# Designing a minibinder against a Bacilli ornithine monooxygenase

A loop phenylalanine, with a proline and a histidine close behind it, marked one side of the binding site on an ornithine monooxygenase from Bacilli. The rest of the site comprised several strands and further loops rich in glutamate. The binder had 77 residues in three helices.

Target sequence: MIFELTIQVRVKDINEGIRWYQTFLNKSPDFIPHEGIAEWEIIPGCWLQVAEGDPGEGSGPLRLGVPDIAFERERLVRDLHIENFKIYSREEVPVKWGTFADPWGNLLGFFEYLDKTEEKERIKTLSGNQPPSYSNERTLKEKEPNF

Starting binder: MTLLEKLIAVAEKVLERLKKRAKSKDVSPKEAKEAKKQAKNLQQMIDLGKKFLENGASDRKIYAMERAFINFFMELQ

Predicted structure:
Amino acid sequence: MIFELTIQVRVKDINEGIRWYQTFLNKSPDFIPHEGIAEWEIIPGCWLQVAEGDPGEGSGPLRLGVPDIAFERERLVRDLHIENFKIYSREEVPVKWGTFADPWGNLLGFFEYLDKTEEKERIKTLSGNQPPSYSNERTLKEKEPNF
Amino acid sequence: MTLLEKLIAVAEKVLERLKKRAKSKDVSPKEAKEAKKQAKNLQQMIDLGKKFLENGASDRKIYAMERAFINFFMELQ
Repeated sequence: MIFELTIQVRVKDINEGIRWYQTFLNKSPDFIPHEGIAEWEIIPGCWLQVAEGDPGEGSGPLRLGVPDIAFERERLVRDLHIENFKIYSREEVPVKWGTFADPWGNLLGFFEYLDKTEEKERIKTLSGNQPPSYSNERTLKEKEPNF
Repeated sequence: MTLLEKLIAVAEKVLERLKKRAKSKDVSPKEAKEAKKQAKNLQQMIDLGKKFLENGASDRKIYAMERAFINFFMELQ
């Protein structure tokens, strides 16, 4: 089950990018982790990351949070014949992750939380069991997504 | 330790590696310049994360900060 995602888009100038995307999305960035990135949580657990960089490199990666990256890799190698991408794991980094491309060169990736208790809390929060103080139009989706 | 505290601790170790890379003779000038930029960005994130811990930031802000660190680490590969 996919429970979280981030998609990165690249803009030449972060201040121009922020102005453009604020108008496009009708709201200010939800988070600015450093001067080169602005982020919007479009819906709970689904993030647009606007990053200063080279727009000619395209969009991506689209990174998906999953419970078991090795299982997904085996499935995709079998069923879609993707390259057997490397799963990265570094001590004290709290996720495993990997990046690969679709047949047209679009970058995709997965990440998996190492701490399964933390992962379950994240999934619970994102699947509509959020505290009322997080409520917005998403409260209509807390049990079931709109079809 | 909370997840954010763990992430900040990791980030401080990564920051020291980036600073060494930025000064290293074993990498190209382009790679050194990139490491310097990455170190600047990571320092900004560490400062912000520490501020969130000190001020008792909301669960939503903590979530966003944790996510930002994880994404940063994945991009450093």

All structures and effects described here came from computation, not from experiment. Each variant was built on the current lead, initially the starting binder, and compared with it. Residues belong to the binder unless identified as the target's.

## 1. R67->E/M74->A

Both residues lay on helix 3. R67 formed a salt bridge with target E39, hydrogen-bonded to target T6 and packed against target E4 and W47. M74 nestled among target R63, V95, W97 and F111.

Predicted binding fell sharply, and the variant was discarded. It could not be placed reliably on the target, so its contacts were unknown. Charge reversal beside acidic residues and removal of a large nonpolar side chain were both plausible causes.

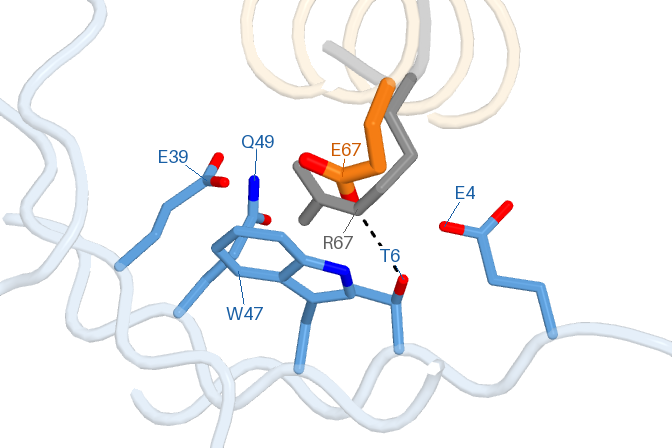
R67->E near target E4, T6, E39 and W47; close-ups show old side chains in gray, new ones in orange and target residues in blue. The close-ups each come from a single predicted structure, whose polar contacts are dashed; the text follows the consensus of the predictions, so the two can differ.

## 2. N41->Y/E75->N

N41, on helix 2, touched target H34. E75, on helix 3, hydrogen-bonded to target Q8.

The model estimated that the pair boosted binding, and this variant became the current lead. Y41 spread across target H34, E35 and G36, while N75 hydrogen-bonded to target R63. The ring's broader coverage, the new hydrogen bond or the removal of a negative charge may have helped.

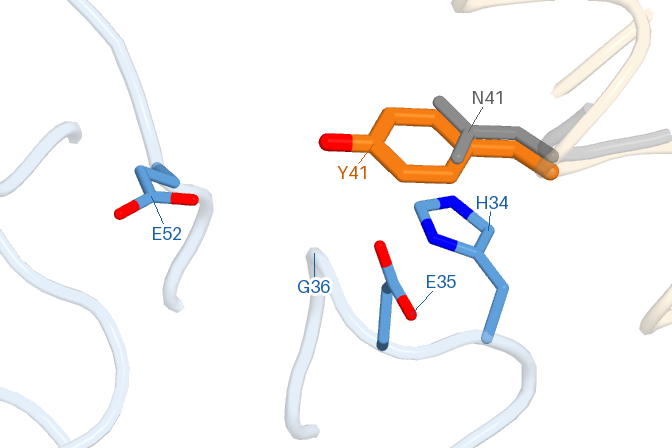
N41->Y beside target H34, E35, G36 and E52.

## 3. L48->F/M74->F

L48, on helix 2, rested against target F31, and M74 occupied its pocket beside target W97 and F111.

The predicted outcome was a large loss of affinity, so the lead stood. F74 kept methionine's neighbors, but F48 left target F31 and only grazed target I32. Rigid rings probably fitted one or both sites less well than the aliphatic chains had.

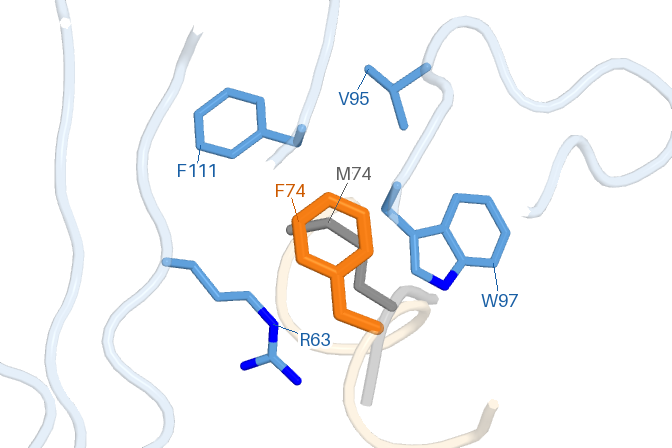
M74->F among target R63, V95, W97 and F111.

## 4. V10->T/Y41->R

V10, on helix 1, packed against target E92, while Y41 covered target H34 through G36.

In the model, the variant was about as sticky as the lead and was not adopted. T10 kept its packing and added a hydrogen bond to the backbone of target E92. R41 retained target H34 and formed a salt bridge with target E52. These polar gains may only have offset the lost ring contacts.

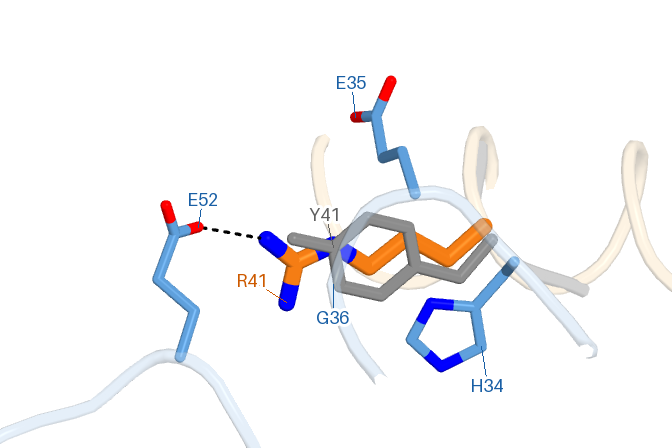
Y41->R near target H34, E35, G36 and E52.

## 5. Y41->D/E66->M

Y41 lay along the target's H34 loop, and E66, on helix 3, formed a salt bridge with target R122.

Relative to the lead, the computed effect was to reduce binding, and the variant was dropped. D41 touched only target H34, and M66 merely brushed target E118 and R122. An acid near target E35 and E52 was probably unwelcome, although the lost salt bridge could also have mattered.

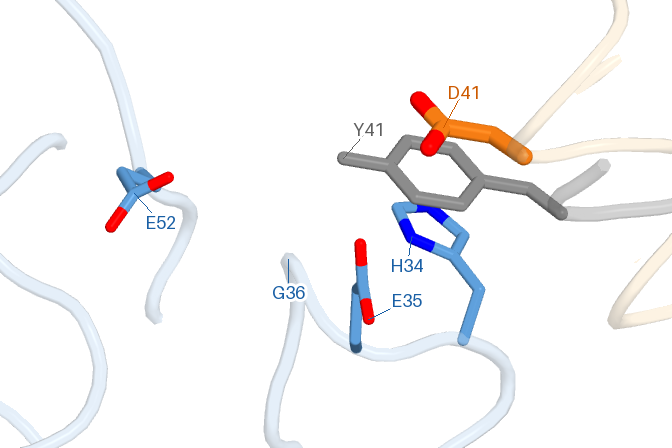
Y41->D with target H34, E35, G36 and E52.

## 6. Y63->E/F73->Y

On helix 3, Y63 hydrogen-bonded to target E4 and W47 and packed against both, as well as target R122 and L126. F73 touched target V93.

The model estimated diminished binding, leaving the lead in place. Y73 preserved its contact, but E63 found no lasting partner, and E66 lost its salt bridge. The likelier cause was exchanging a well-packed ring for a negative charge near target E4.

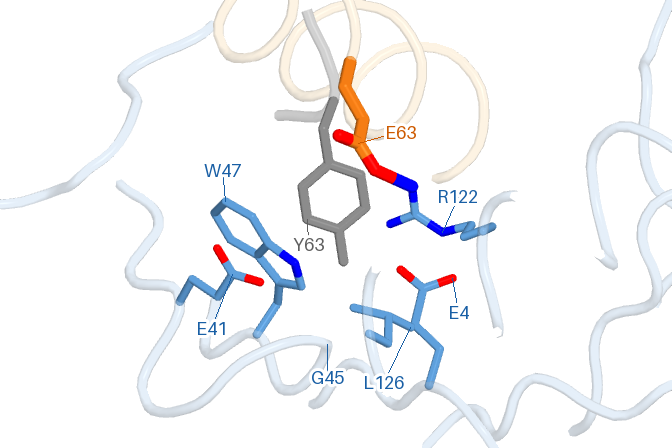
Y63->E near target E4, E41, W47, R122 and L126.

## 7. R17->Q/K36->A

In the current lead, R17 on helix 1 formed a salt bridge with target E92. K36, on helix 2, had no persistent contact.

Predicted affinity was essentially unchanged, and neither substitution was kept. Q17 just reached target R90, and A36 remained out of contact. The salt bridge appeared dispensable, as exposed ion pairs competing with water often are.

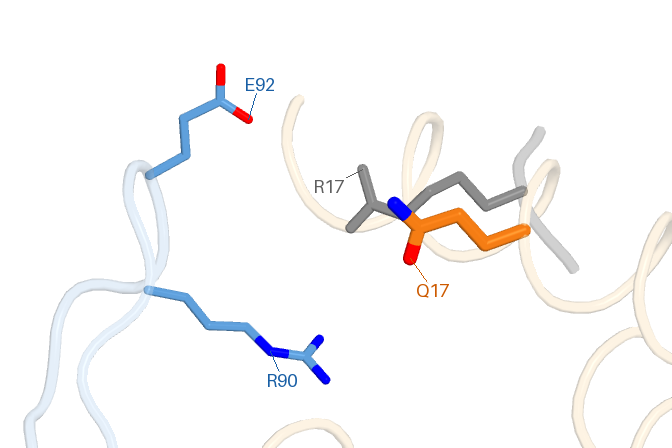
R17->Q near target R90 and E92.

## 8. Y63->N/E66->Q

This pair replaced the tyrosine lying against target E4 and W47 and the glutamate paired with target R122.

The substitutions made the modelled binder less sticky and were rejected. N63 hydrogen-bonded to target R122, while Q66 held no contact. One hydrogen bond apparently could not replace the ring packing and salt bridge together.

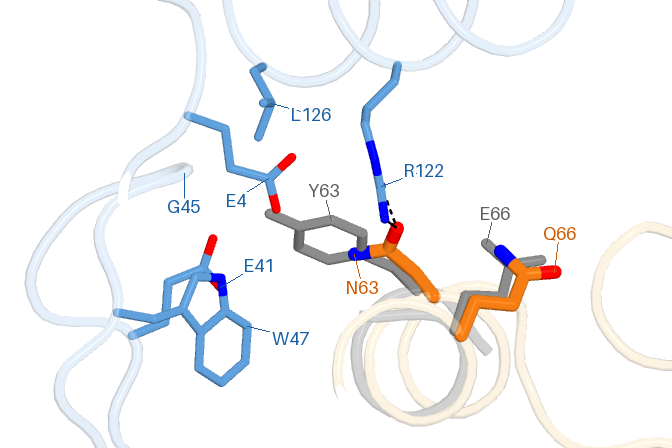
Y63->N/E66->Q with target E4, E41, W47, R122 and L126.

## 9. R17->E/N71->H

R17 was paired with target E92, and N71, on helix 3, touched target T6.

The computed effect was to improve binding, and the variant became the current lead. E17 formed a salt bridge with target R90, and H71 packed against target T6, R63 and F111. Helix 1 also gained contacts, K6 with target E92 and V10 with target V93. Histidine probably filled space that asparagine had left open, though the new charge pairing may have shared the credit.

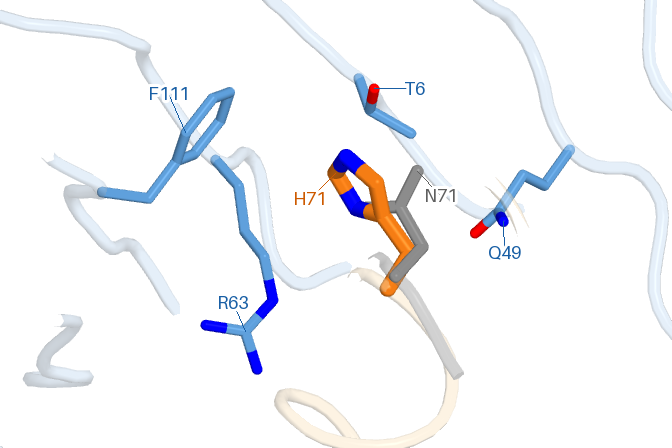
N71->H among target T6, Q49, R63 and F111.

## 10. Q38->D/Q77->N

Q38, on helix 2, had no regular partner. The C-terminal Q77 lay against target Y88 and W97.

The model estimated weaker binding, so both glutamines stayed. Neither new residue maintained a contact, and helix 1 lost its recently gained packing. Asparagine was perhaps too short to reach the aromatic pair, or the added acid was unfavorable near an acidic target.

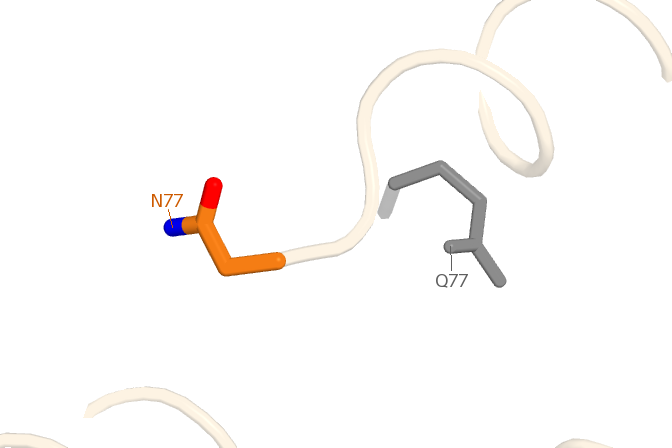
Q77->N, with the earlier binder superposed on the new pose and no target residue near enough to draw.

## 11. K40->P/I62->L

K40, on helix 2, formed a salt bridge with target E35. I62, on helix 3, made no sustained contact.

The predicted outcome was no real change in affinity, and the lead was retained. Neither P40 nor L62 engaged the target, suggesting another dispensable salt bridge. Proline tends to disrupt helices, so its apparent tolerance deserved caution.

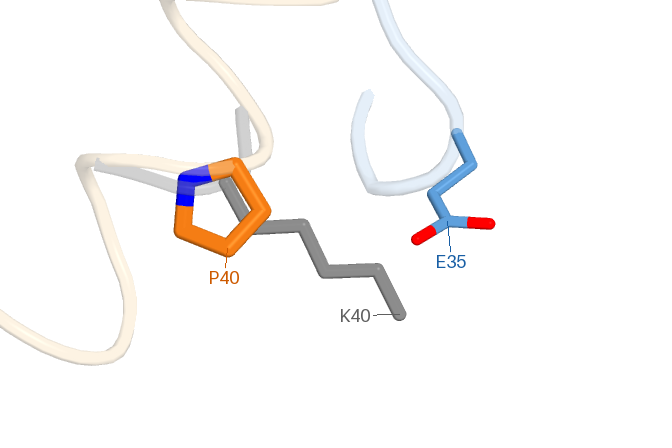
K40->P beside target E35.

## 12. L7->Y/M74->I

L7, on helix 1, lightly touched target E92 through P94. M74 filled its pocket and, in this lead, made a backbone hydrogen bond to target R63.

The variant was predicted to be less sticky and was set aside. Y7 packed against target P94. I74 kept the pocket contacts but not the hydrogen bond, and E17 lost its salt bridge. Branched isoleucine may have fitted poorly, or tyrosine may have displaced helix 1.

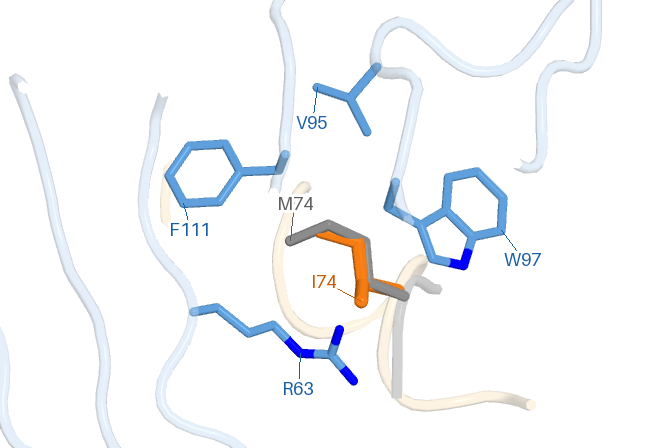
M74->I among target R63, V95, W97 and F111.

## 13. H71->N/Q77->Y

H71 packed against target T6, R63 and F111, and Q77 against target Y88 and W97.

Against the lead, the computed effect was reduced binding, and the pair was not kept. Y77 retained both aromatic neighbors, whereas N71 only skimmed target T6 and Q49. Together with variant 9, this pointed to histidine's packing as useful, although neither variant changed position 71 alone.

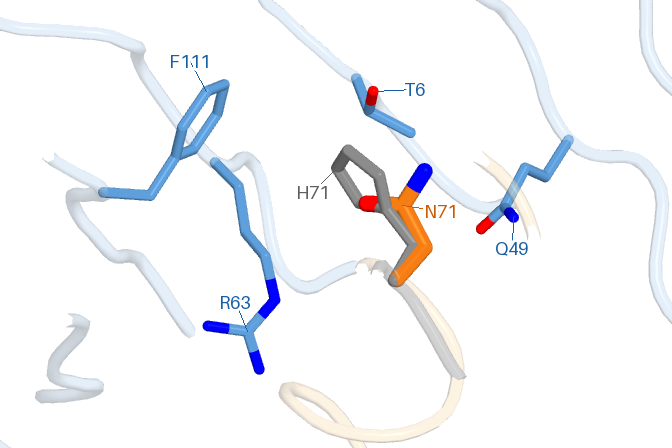
H71->N with target T6, Q49, R63 and F111.

## 14. K6->H/V10->K

On helix 1, K6 lay against target E92, and V10 against target E92 and V93.

The model estimated diminished binding, and the lead stood. H6 made only glancing contact with target E91 and E92. K10 touched target E92 without forming a salt bridge and lost target V93, while E17 parted from target R90. A compact side chain at position 10 probably let the helix sit closer to this loop.

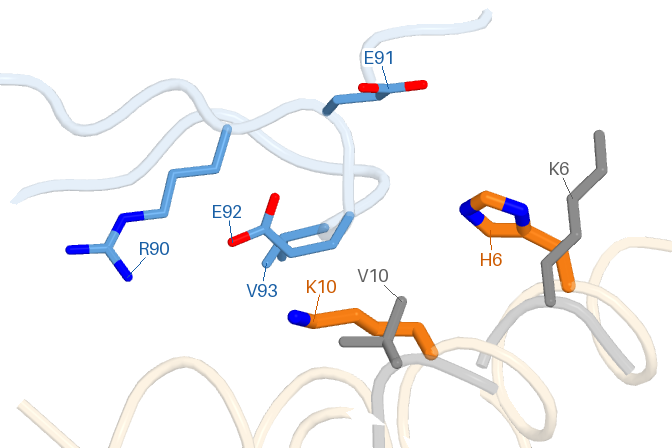
K6->H/V10->K along target R90, E91, E92 and V93.

## 15. Y41->Q/F72->K

Y41 covered target H34 through G36, whereas F72, on helix 3, had no consistent contact.

Predicted affinity stayed about level, so the variant was not adopted. Q41 touched only target H34, and K72 packed against and hydrogen-bonded to that same histidine. Either one change compensated for the other, or tyrosine's extra coverage contributed little.

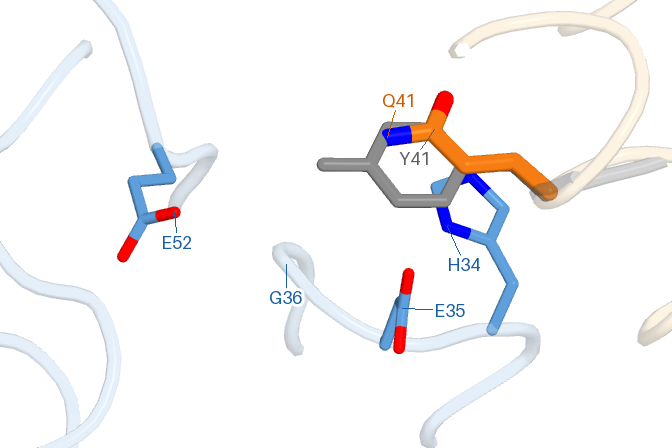
Y41->Q near target H34, E35, G36 and E52.

## 16. E17->Q/Q44->N

E17 was paired with target R90. Q44, on helix 2, packed against target H34 and E35 and hydrogen-bonded to both the backbone and side chain of the latter.

The modelled variant was less sticky and was discarded. Q17 exchanged the salt bridge for a hydrogen bond. N44 still hydrogen-bonded to target E35 but lost the packing and backbone bond. Since glutamine at position 17 had been tolerated in variant 7, shortening residue 44 seemed the likelier cause.

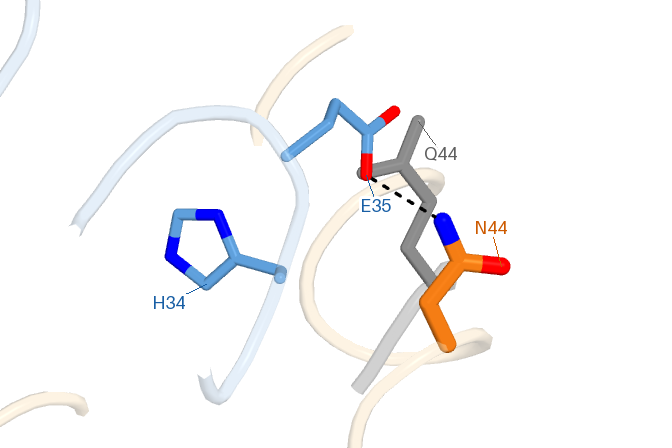
Q44->N beside target H34 and E35.

## 17. Q44->E/D59->R

Q44 gripped target H34 and E35, while D59, on helix 3, had no stable partner.

The computed effect was to weaken binding, and the lead was unchanged. R59 also lacked contacts. E44 kept the packing and backbone hydrogen bond but lost the side-chain bond, placing its charge beside target E35. Glutamine's length was evidently not enough; its neutral, hydrogen-donating amide probably mattered too.

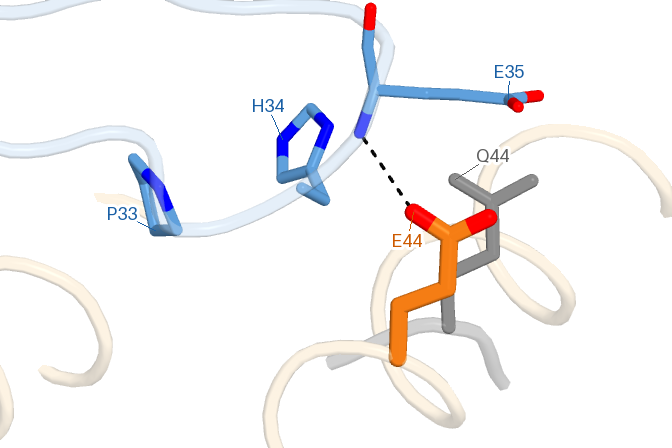
Q44->E near target P33, H34 and E35.

## 18. K13->M/F73->L

K13, on helix 1, scarcely reached target R90, and F73 packed against target V93.

The model estimated no appreciable change in binding, and neither substitution was carried forward. M13 remained marginal, L73 brushed target V93 and W97, and F72 gained contact with target H34. The ring at position 73 seemed to contribute little.

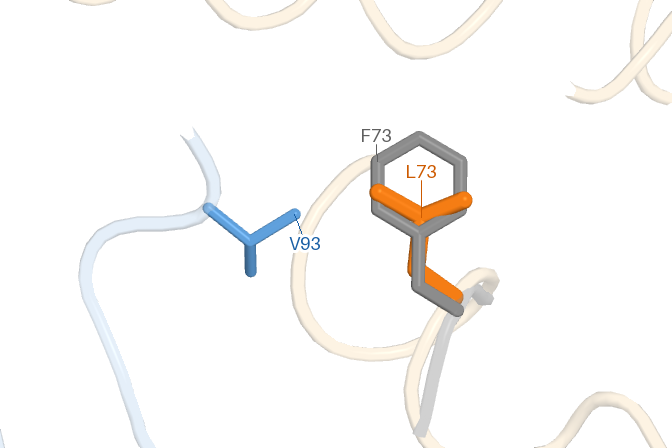
F73->L beside target V93.

## 19. Y63->R/A64->L

In this lead, Y63 hydrogen-bonded to target E4 and R122 and packed against target W47 and R122. Its neighbor A64 touched target F31.

The predicted outcome was a gain of affinity, and the variant became the lead. L64 packed against both target F31 and W47, while the binder's R63 made no lasting contact. Variants 6 and 8 had lost the tyrosine and fared worse, so leucine may have compensated here by filling the space between the aromatic rings. Arginine could also have suited the acidic surroundings; the two effects were not separated.

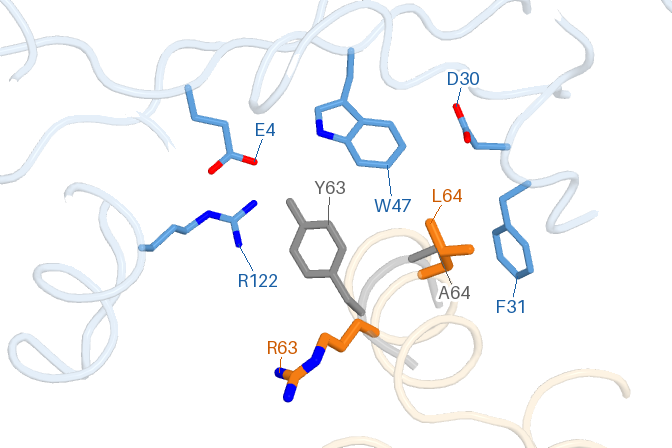
Y63->R/A64->L with target E4, D30, F31, W47 and R122.

## What the predictions favored

Variant 19 was the best design overall, with a confidently modelled interface and much stronger predicted binding than the starting binder. It carried R17->E/N41->Y/Y63->R/A64->L/N71->H/E75->N.

Final binder: MTLLEKLIAVAEKVLEELKKRAKSKDVSPKEAKEAKKQAKYLQQMIDLGKKFLENGASDRKIRLMERAFIHFFMNLQ

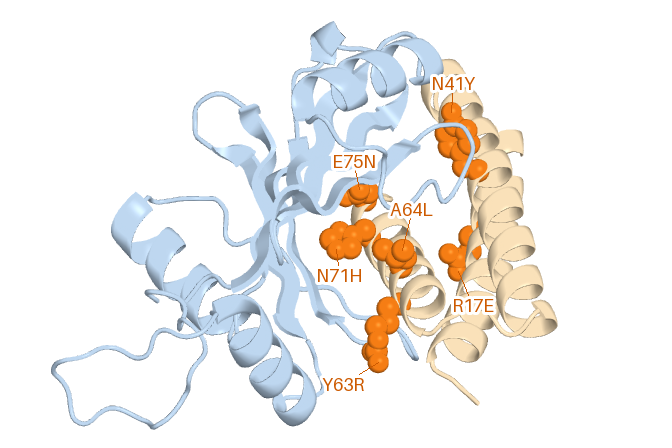
The final complex, with the target pale blue, the binder pale orange and side chains differing from the start shown as orange spheres.

Because substitutions came in pairs, preferences at single positions remained inferences. The predictions favored aliphatic packing around target F31 and W47, supplied by L48, L64 and M65. On the target's strands they favored flexible M74 beside target V95, W97 and F111, H71 against target T6 and F111, and positive R67 facing target E39. N75 added a hydrogen bond to target R63.

The target's H34 loop was best served by neutral Q44, with tyrosine at position 41, where arginine and glutamine were also tolerated. Along the target's R90 to P94 loop, the model favored compact V10, with E17 opposite target R90. Positions 13, 40 and 73 appeared permissive.

The predictions argued against acids at positions 41, 44, 63 and 67, all near target glutamates, and against shortening residues 44, 71 or 77. Variants with phenylalanine at position 48, or alanine, isoleucine or phenylalanine at 74, also fared poorly. Overall, close-fitting side chains and avoidance of like charges seemed to matter more than additional exposed salt bridges.